The target is thymidylate synthase from an unclassified Sphingopyxis, possibly just one domain of it.

Target sequence: MMTETSVVARVDTMVSSEVDGEVVIMSIESGHFFRLNHSASRIWDLLDTPKDLATLCRHLGDRFEMDAADGQADVVEFVSAMQAKGLLTVN

Starting antibody Fv, numbered sequentially along each chain: VH: QVQLVQSGSELKKPGASVKVSCKASEYTLTIRIINWVKQAPGQGFEWMGWIFPGIDAQTYAQGFTGRFVFSLDTSVSTAYLQISSLKAEDTATYYCANRSQGVLAYWGQGTTVTVSS VL: DVVMTQTPPSLPVNPGEPASISCRSSQSVLNFDGTNLLHWYLQKPGQSPQLLIYKASNLASGVPDRFSGSGSGTDFTLKISWVEAEDVGVYFCSQTLGLETTFGGGTKLEIK

Predicted complex (target, then binder):
Amino acid sequence: MMTETSVVARVDTMVSSEVDGEVVIMSIESGHFFRLNHSASRIWDLLDTPKDLATLCRHLGDRFEMDAADGQADVVEFVSAMQAKGLLTVN
Amino acid sequence: QVQLVQSGSELKKPGASVKVSCKASEYTLTIRIINWVKQAPGQGFEWMGWIFPGIDAQTYAQGFTGRFVFSLDTSVSTAYLQISSLKAEDTATYYCANRSQGVLAYWGQGTTVTVSS
Amino acid sequence: DVVMTQTPPSLPVNPGEPASISCRSSQSVLNFDGTNLLHWYLQKPGQSPQLLIYKASNLASGVPDRFSGSGSGTDFTLKISWVEAEDVGVYFCSQTLGLETTFGGGTKLEIK
């Protein structure tokens, strides 16, 4: 289960580029492509360096007008979904 | 405030397919997950899984990994549940629900699918 | 999977009397931010579920204060300090820790 100090990072076998403000990611391992919407693309950009969950929640709360408590739950859901698809790691 | 409006109830025969729609009034923050929930007549709720609009990715609960497909059409802010090879035990009311503030706060009105021969 | 066990399954109550419903989870639903992701819903006959209490003890908008929730970790209670006719329906607890959501089996509240 994630904690405030859990470190979120991009999976190193992913190659990404940006088209019209939206990130496209290719998994080298599976060959699958993922297109991130504008909101998800901004989150991916934040993870150009690994960040702990507390830091992610702060950035997203400010940018997407989320209440601090609600923003944390939504970020955990986002990170968990990305991890389930092999796009992010969580320590 | 999100409103979820689902398609109308359906009467189907075994072996047919059904596609339930769930239109959201607002998708301005697209990191929220859409959940699907089944309620058989006179029974409680079974969580079926979720679809994540941010990356168009799905996860299905155990028991819903076969004939059930979640999908999205973001151009019309609509999520879909498709059930193929319908069986009598698929007779239920199906709900879509959005999570907000860590809880399934917004529910559609439900779509009743009746499967009978 | 987090299993939610809800008791009693049926609760006949006279109008004006208190009611109490128990919900137990097979695992702690305590989030790392100190909140319990345990929620209560009422499904009135013919309707979709409506949120009554979120995060164990917070009343949802428009819910009368005769409803209250308590508990933490694995044991939670919904109380109605006095039951009114409009309270008839099936009450469900649910947990939302992580990406999975599970529900209690329901408690049917009936007026005697």

Every structure and outcome here reflects how a prediction model sees the interface, and none is a laboratory measurement.

The first candidate carries heavy-chain I31->T in CDR-H1, and the calculation disfavors it. The substitution trades a hydrophobic side chain for a smaller, polar one. Neither this candidate nor the starting design docks convincingly, so no contact can explain the difference. The start remains the reference, the best design so far and the parent of the next candidate.

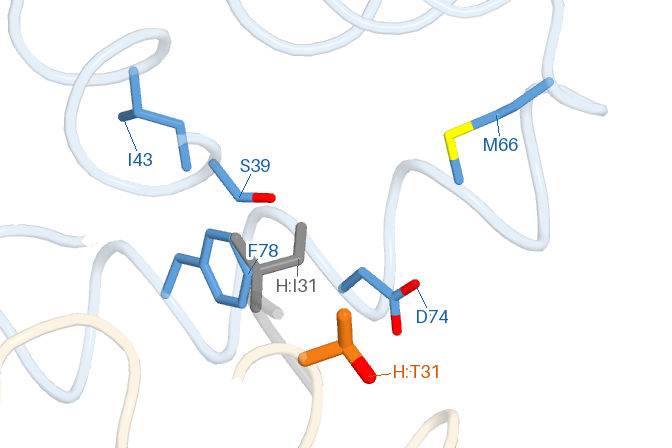
Heavy-chain I31->T near target S39, M66, D74 and F78, with the old side chain gray, the new one orange and the target's residues blue. These views use one predicted model apiece and draw its polar contacts as dashes; some don't hold up in repeat predictions, and the text doesn't count them.

With light-chain F32->S in CDR-L1, predicted binding is stronger. The antibody now settles into a defined pose, although the serine makes no consistent contact with the target. Removing the bulky ring may clear an obstacle to docking, but the contacts do not show this. The candidate becomes the reference.

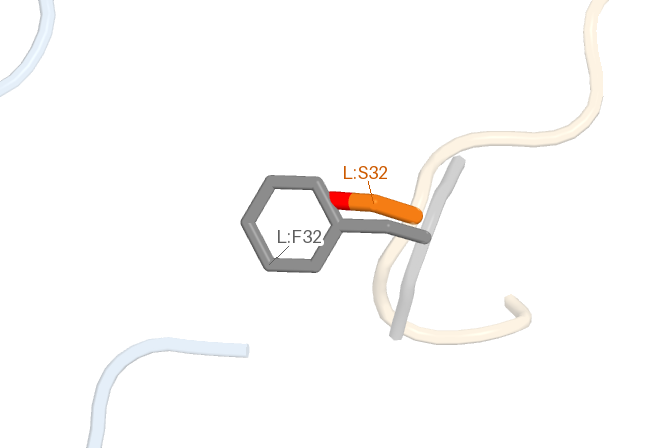
Light-chain F32->S, with the old binder laid onto the new pose and no target residue near enough to draw.

Heavy-chain I55->Y in CDR-H2 is strongly disfavored. The isoleucine nestles among target F34, L36, M82, K85 and L87, a largely hydrophobic patch. With tyrosine, no reliable pose emerges, which suggests that the patch accommodates a compact aliphatic group better than a long ring with a polar tip.

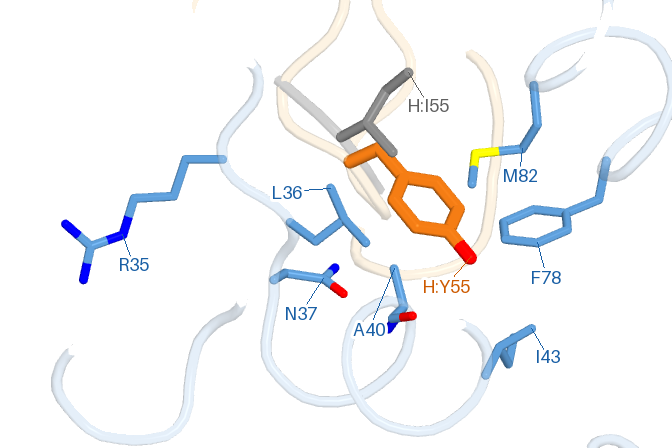
Heavy-chain I55->Y, with the variant laid onto the earlier pose near target L36, N37, F78 and M82.

Heavy-chain G102->K in CDR-H3 leaves predicted binding about the same. Both residues hydrogen-bond to target E77 through the backbone, and the added positive charge finds no salt bridge. Elsewhere, heavy-chain W50 loses its packing against target K85, and heavy-chain I55 against target M82. The reference keeps its glycine.

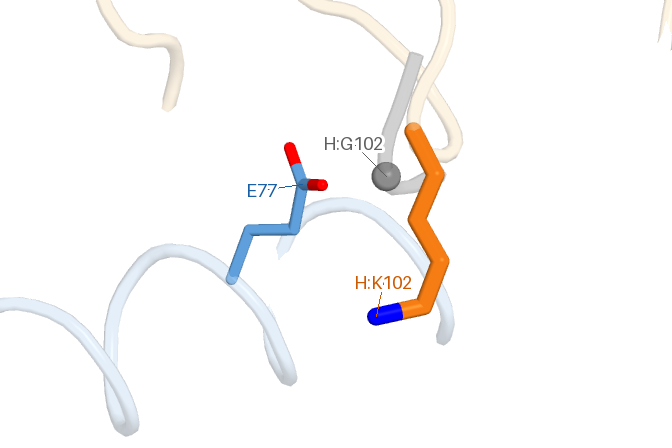
Heavy-chain G102->K beside target E77.

Predicted binding is weaker with heavy-chain Y27->I in CDR-H1. The tyrosine lies against target F64, M66 and D74 and hydrogen-bonds to that aspartate. Isoleucine offers neither a broad ring nor a hydroxyl, a plausible reason why the candidate's placement becomes uncertain.

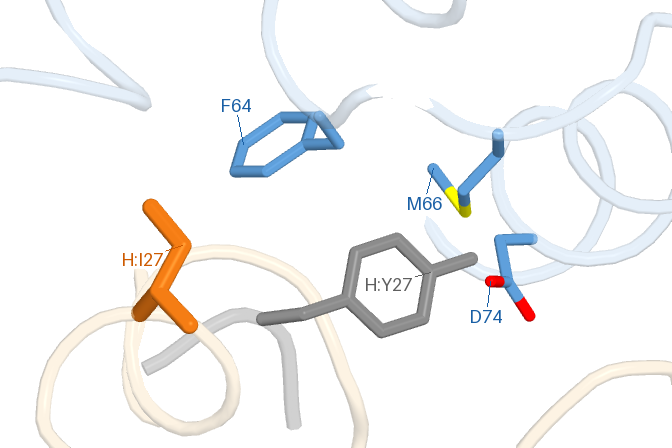
Heavy-chain Y27->I near target F64, M66 and D74.

The calculation disfavors heavy-chain I33->Y, also in CDR-H1. The isoleucine only grazes target A81, and the tyrosine version has no dependable pose. A light contact need not mean spare room: the ring may crowd the target helix or the neighboring antibody loops.

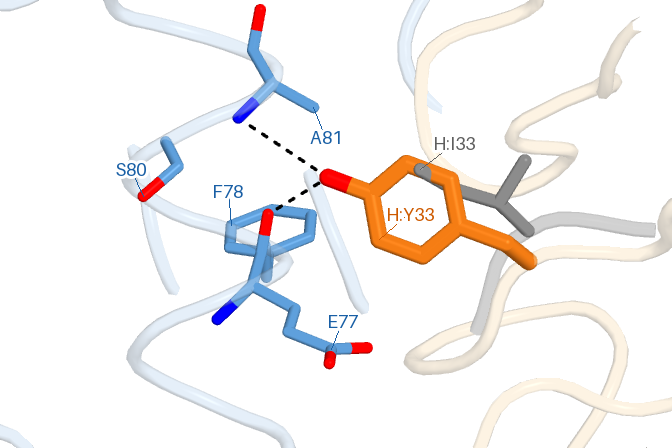
Heavy-chain I33->Y near target E77, F78, S80 and A81.

Heavy-chain G102->T makes little difference to the prediction and is not kept. The backbone hydrogen bond to target E77 gives way to a glancing contact, while heavy-chain E26 gains a hydrogen bond to target S39. With lysine and threonine both tolerated, this position appears undemanding.

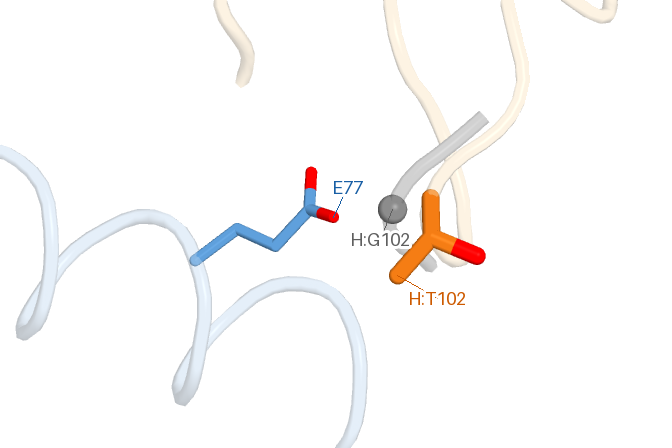
Heavy-chain G102->T beside target E77.

For heavy-chain R32->K in CDR-H1, predicted binding is much stronger. The arginine forms a salt bridge with target D74, whereas the lysine packs against D74 and bridges both it and E77. These acids lie about a helical turn apart, and a compact ammonium group may fit between them better than a broad guanidinium.

The surroundings shift too. The backbone of heavy-chain I33 now hydrogen-bonds to target E77, heavy-chain A57 meets target K85, and light-chain L99 meets target S80. Heavy-chain R99 gives up its own salt bridge to E77, and heavy-chain E26 and Q101 lose some packing. This candidate is the new reference.

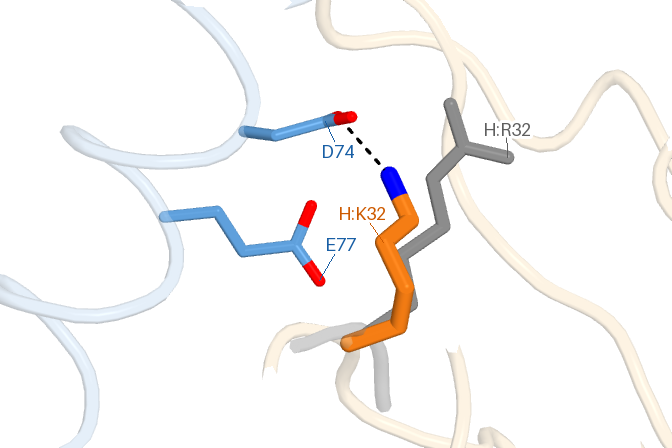
Heavy-chain R32->K with target D74 and E77.

Heavy-chain L29->Q in CDR-H1 weakens predicted binding sharply. The leucine just brushes target N37, and the glutamine does little more with N37, H38 and S39. The clearer change is at heavy-chain Y27, which loses its hold on target M66 and D74. The leucine may therefore support the loop's shape in a way a polar side chain cannot.

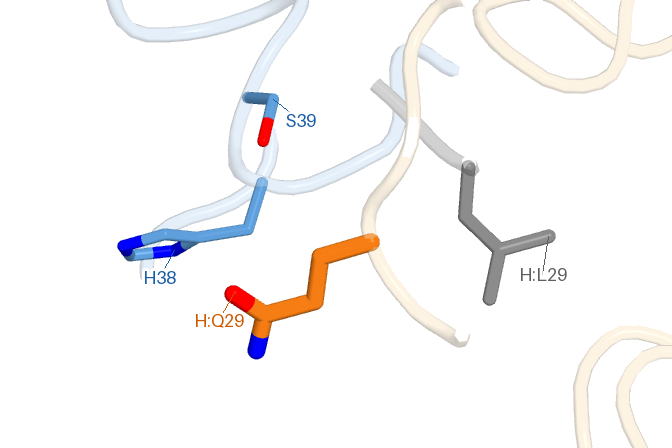
Heavy-chain L29->Q near target H38 and S39.

The calculation is essentially indifferent to light-chain S32->G. In the current reference, the serine rests against target M1 and hydrogen-bonds to its backbone, while glycine hardly reaches it. Heavy-chain K32 also loses its packing against target D74. The bond to the target's N-terminus seems to be worth little, and the reference is unchanged.

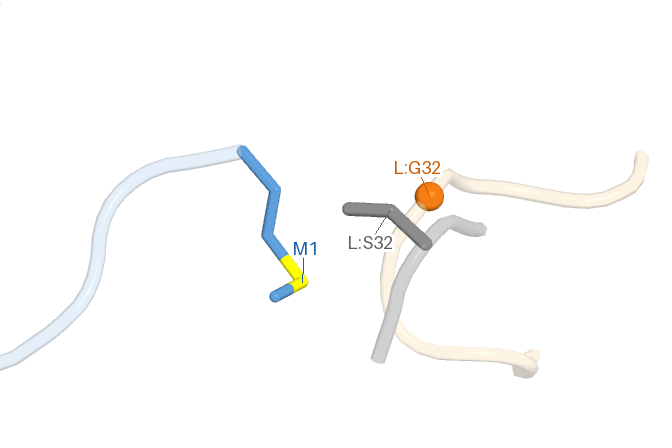
Light-chain S32->G beside target M1.

Heavy-chain A57->Y in CDR-H2 is heavily disfavored. The alanine packs against target F34 and K85, but the tyrosine keeps only K85. Farther away, heavy-chain K32 and I33 lose their bonds to target E77, and heavy-chain T30 its bond to target N37. New contacts, including a restored salt bridge from heavy-chain R99 to E77, do not compensate. The ring probably nudges the antibody out of register.

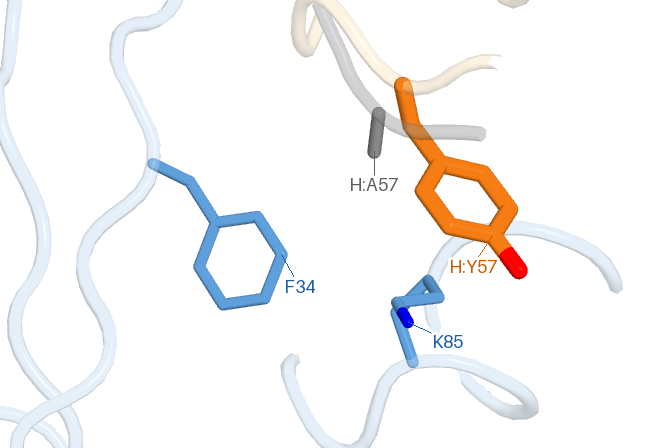
Heavy-chain A57->Y near target F34 and K85.

Predicted binding is far weaker with heavy-chain G54->H in CDR-H2. The glycine makes a backbone-to-backbone hydrogen bond with target N37, which requires the two chains to approach closely. Histidine leaves the complex without a credible pose, likely because its ring is too large for that gap.

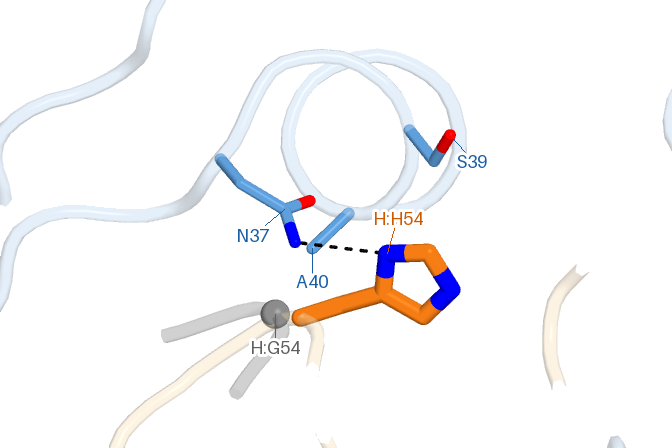
Heavy-chain G54->H near target N37, S39 and A40.

Heavy-chain T30->Y in CDR-H1 is disfavored by the calculation. The threonine hydrogen-bonds to target N37 and sits against S39, A40 and F64. The tyrosine bonds to N37 through its backbone and keeps F64, but exchanges S39 and A40 for H38 and R63. Although heavy-chain I55 gains contact with target L87, the small residue apparently fits the start of this helix better.

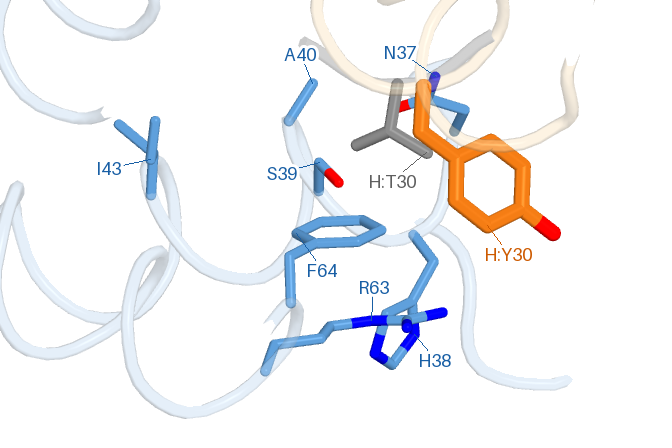
Heavy-chain T30->Y among target N37, H38, S39, A40, R63 and F64.

Light-chain D33->F in CDR-L1 brings a large drop in predicted binding. The aspartate touches target M1, whereas the phenylalanine settles against T3, E4, L53 and V76. Heavy-chain W50, R99 and Q101 gain contacts, but heavy-chain Y27 comes away from target M66 and D74. The new hydrophobic contact seems to draw the antibody into a poorer arrangement.

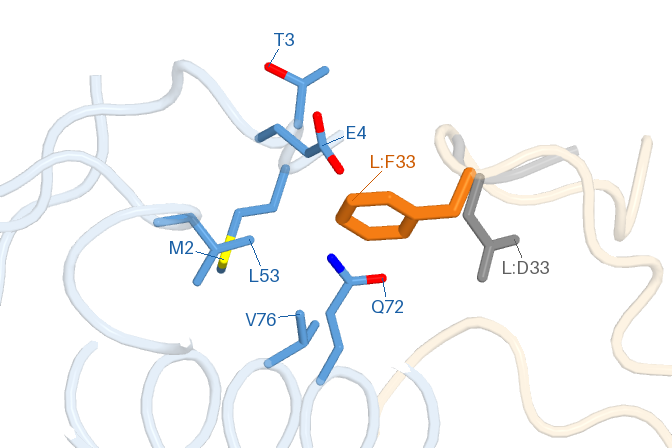
Light-chain D33->F, with the old binder laid onto the new pose near target T3, E4, L53 and V76.

The calculation strongly disfavors heavy-chain T59->L in CDR-H2. The threonine hydrogen-bonds to target K85, and leucine has no side-chain oxygen to offer. Loss of that bond, added bulk, or both could explain why no trustworthy pose remains.

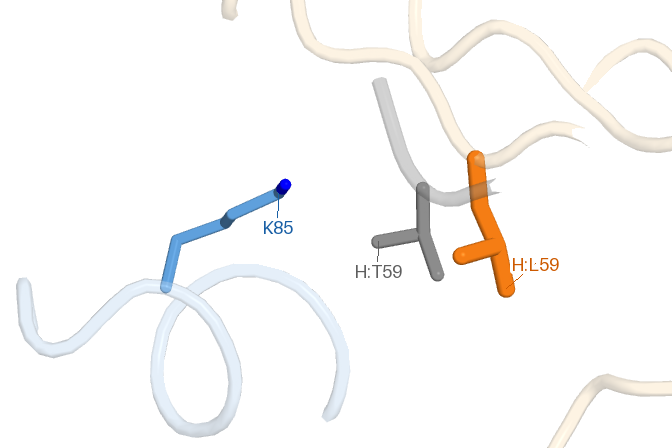
Heavy-chain T59->L beside target K85.

Predicted binding barely moves with heavy-chain E26->F in CDR-H1. The glutamate skims target S39, and the phenylalanine skims S39 and F64. Such different side chains performing alike suggests a position on the rim of the interface. The glutamate stays.

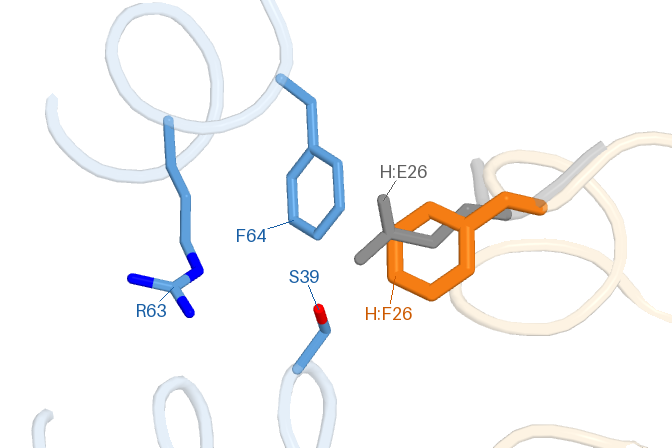
Heavy-chain E26->F near target S39, R63 and F64.

Heavy-chain G54->A is favored by the calculation. The backbone hydrogen bond to target N37 survives, and heavy-chain W50 gains packing against target A81 and A84, although heavy-chain T30 loses its hydrogen bond to N37. A methyl group may steady the loop or fill a small gap that cannot hold histidine. This candidate takes over as the reference.

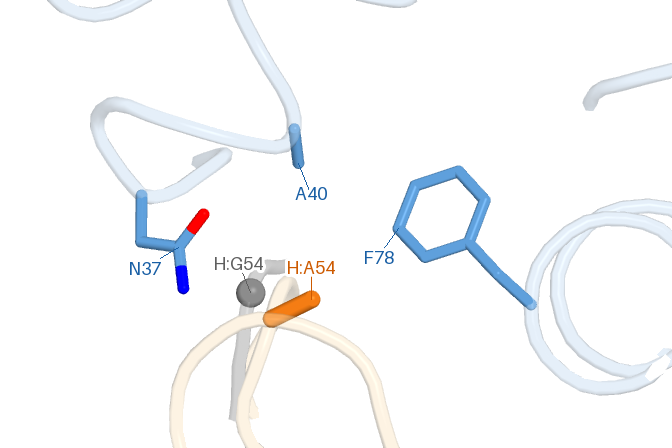
Heavy-chain G54->A near target N37, A40 and F78.

With light-chain D33->N, predicted binding is roughly unchanged, and the substitution is not retained. Packing against target M1 loosens to faint contacts with M1, M2 and T3. The negative charge appears dispensable when the replacement, unlike phenylalanine, is polar and similar in size.

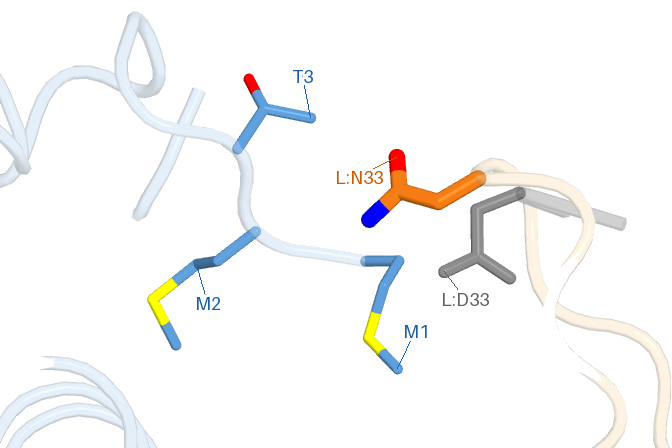
Light-chain D33->N near target M1, M2 and T3.

The best design overall combines light-chain F32->S with heavy-chain R32->K and G54->A. Its interface is confidently modelled, and its predicted binding is much stronger than that of the start.

Final sequence: VH: QVQLVQSGSELKKPGASVKVSCKASEYTLTIKIINWVKQAPGQGFEWMGWIFPAIDAQTYAQGFTGRFVFSLDTSVSTAYLQISSLKAEDTATYYCANRSQGVLAYWGQGTTVTVSS VL: DVVMTQTPPSLPVNPGEPASISCRSSQSVLNSDGTNLLHWYLQKPGQSPQLLIYKASNLASGVPDRFSGSGSGTDFTLKISWVEAEDVGVYFCSQTLGLETTFGGGTKLEIK

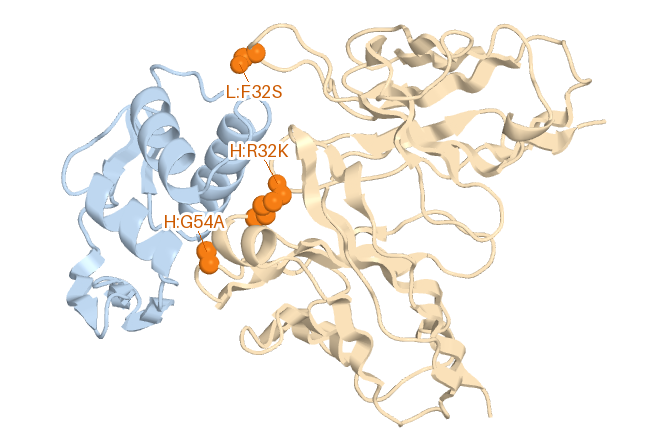
The final complex, with the target pale blue, the binder pale orange and the side chains that differ from the start as orange spheres.

Against this target, the predictions favor an interface carried mainly by CDR-H1 and CDR-H2. The acidic pair D74 and E77 is best met by lysine at heavy-chain 32, supported by the backbone of heavy-chain I33 and by a tyrosine at heavy-chain 27 that packs against target M66 and hydrogen-bonds to D74. Hydrophobic side chains cover the adjoining surface: heavy-chain I31 meets target M66 and F78, W50 and F52 lie along the helix around target A81, and I55 fits among target F34, L36 and M82. Small residues suit the close approaches, with alanine at heavy-chain 54 by target N37, threonine at 30 by target S39, and alanine at 57 and a hydrogen-bonding threonine at 59 by target K85.

The calculation argues against bulky rings at heavy-chain 30, 33, 54, 55 and 57, against the polar replacements tried at heavy-chain 29 and 31, and against phenylalanine at light-chain 32 or 33. Heavy-chain 26 and 102 tolerate the changes tried but gain nothing from them. The favored substitutions are those that leave small or compact side chains, and extra contacts appear to be a poor bargain when they loosen the hold on target D74 and E77.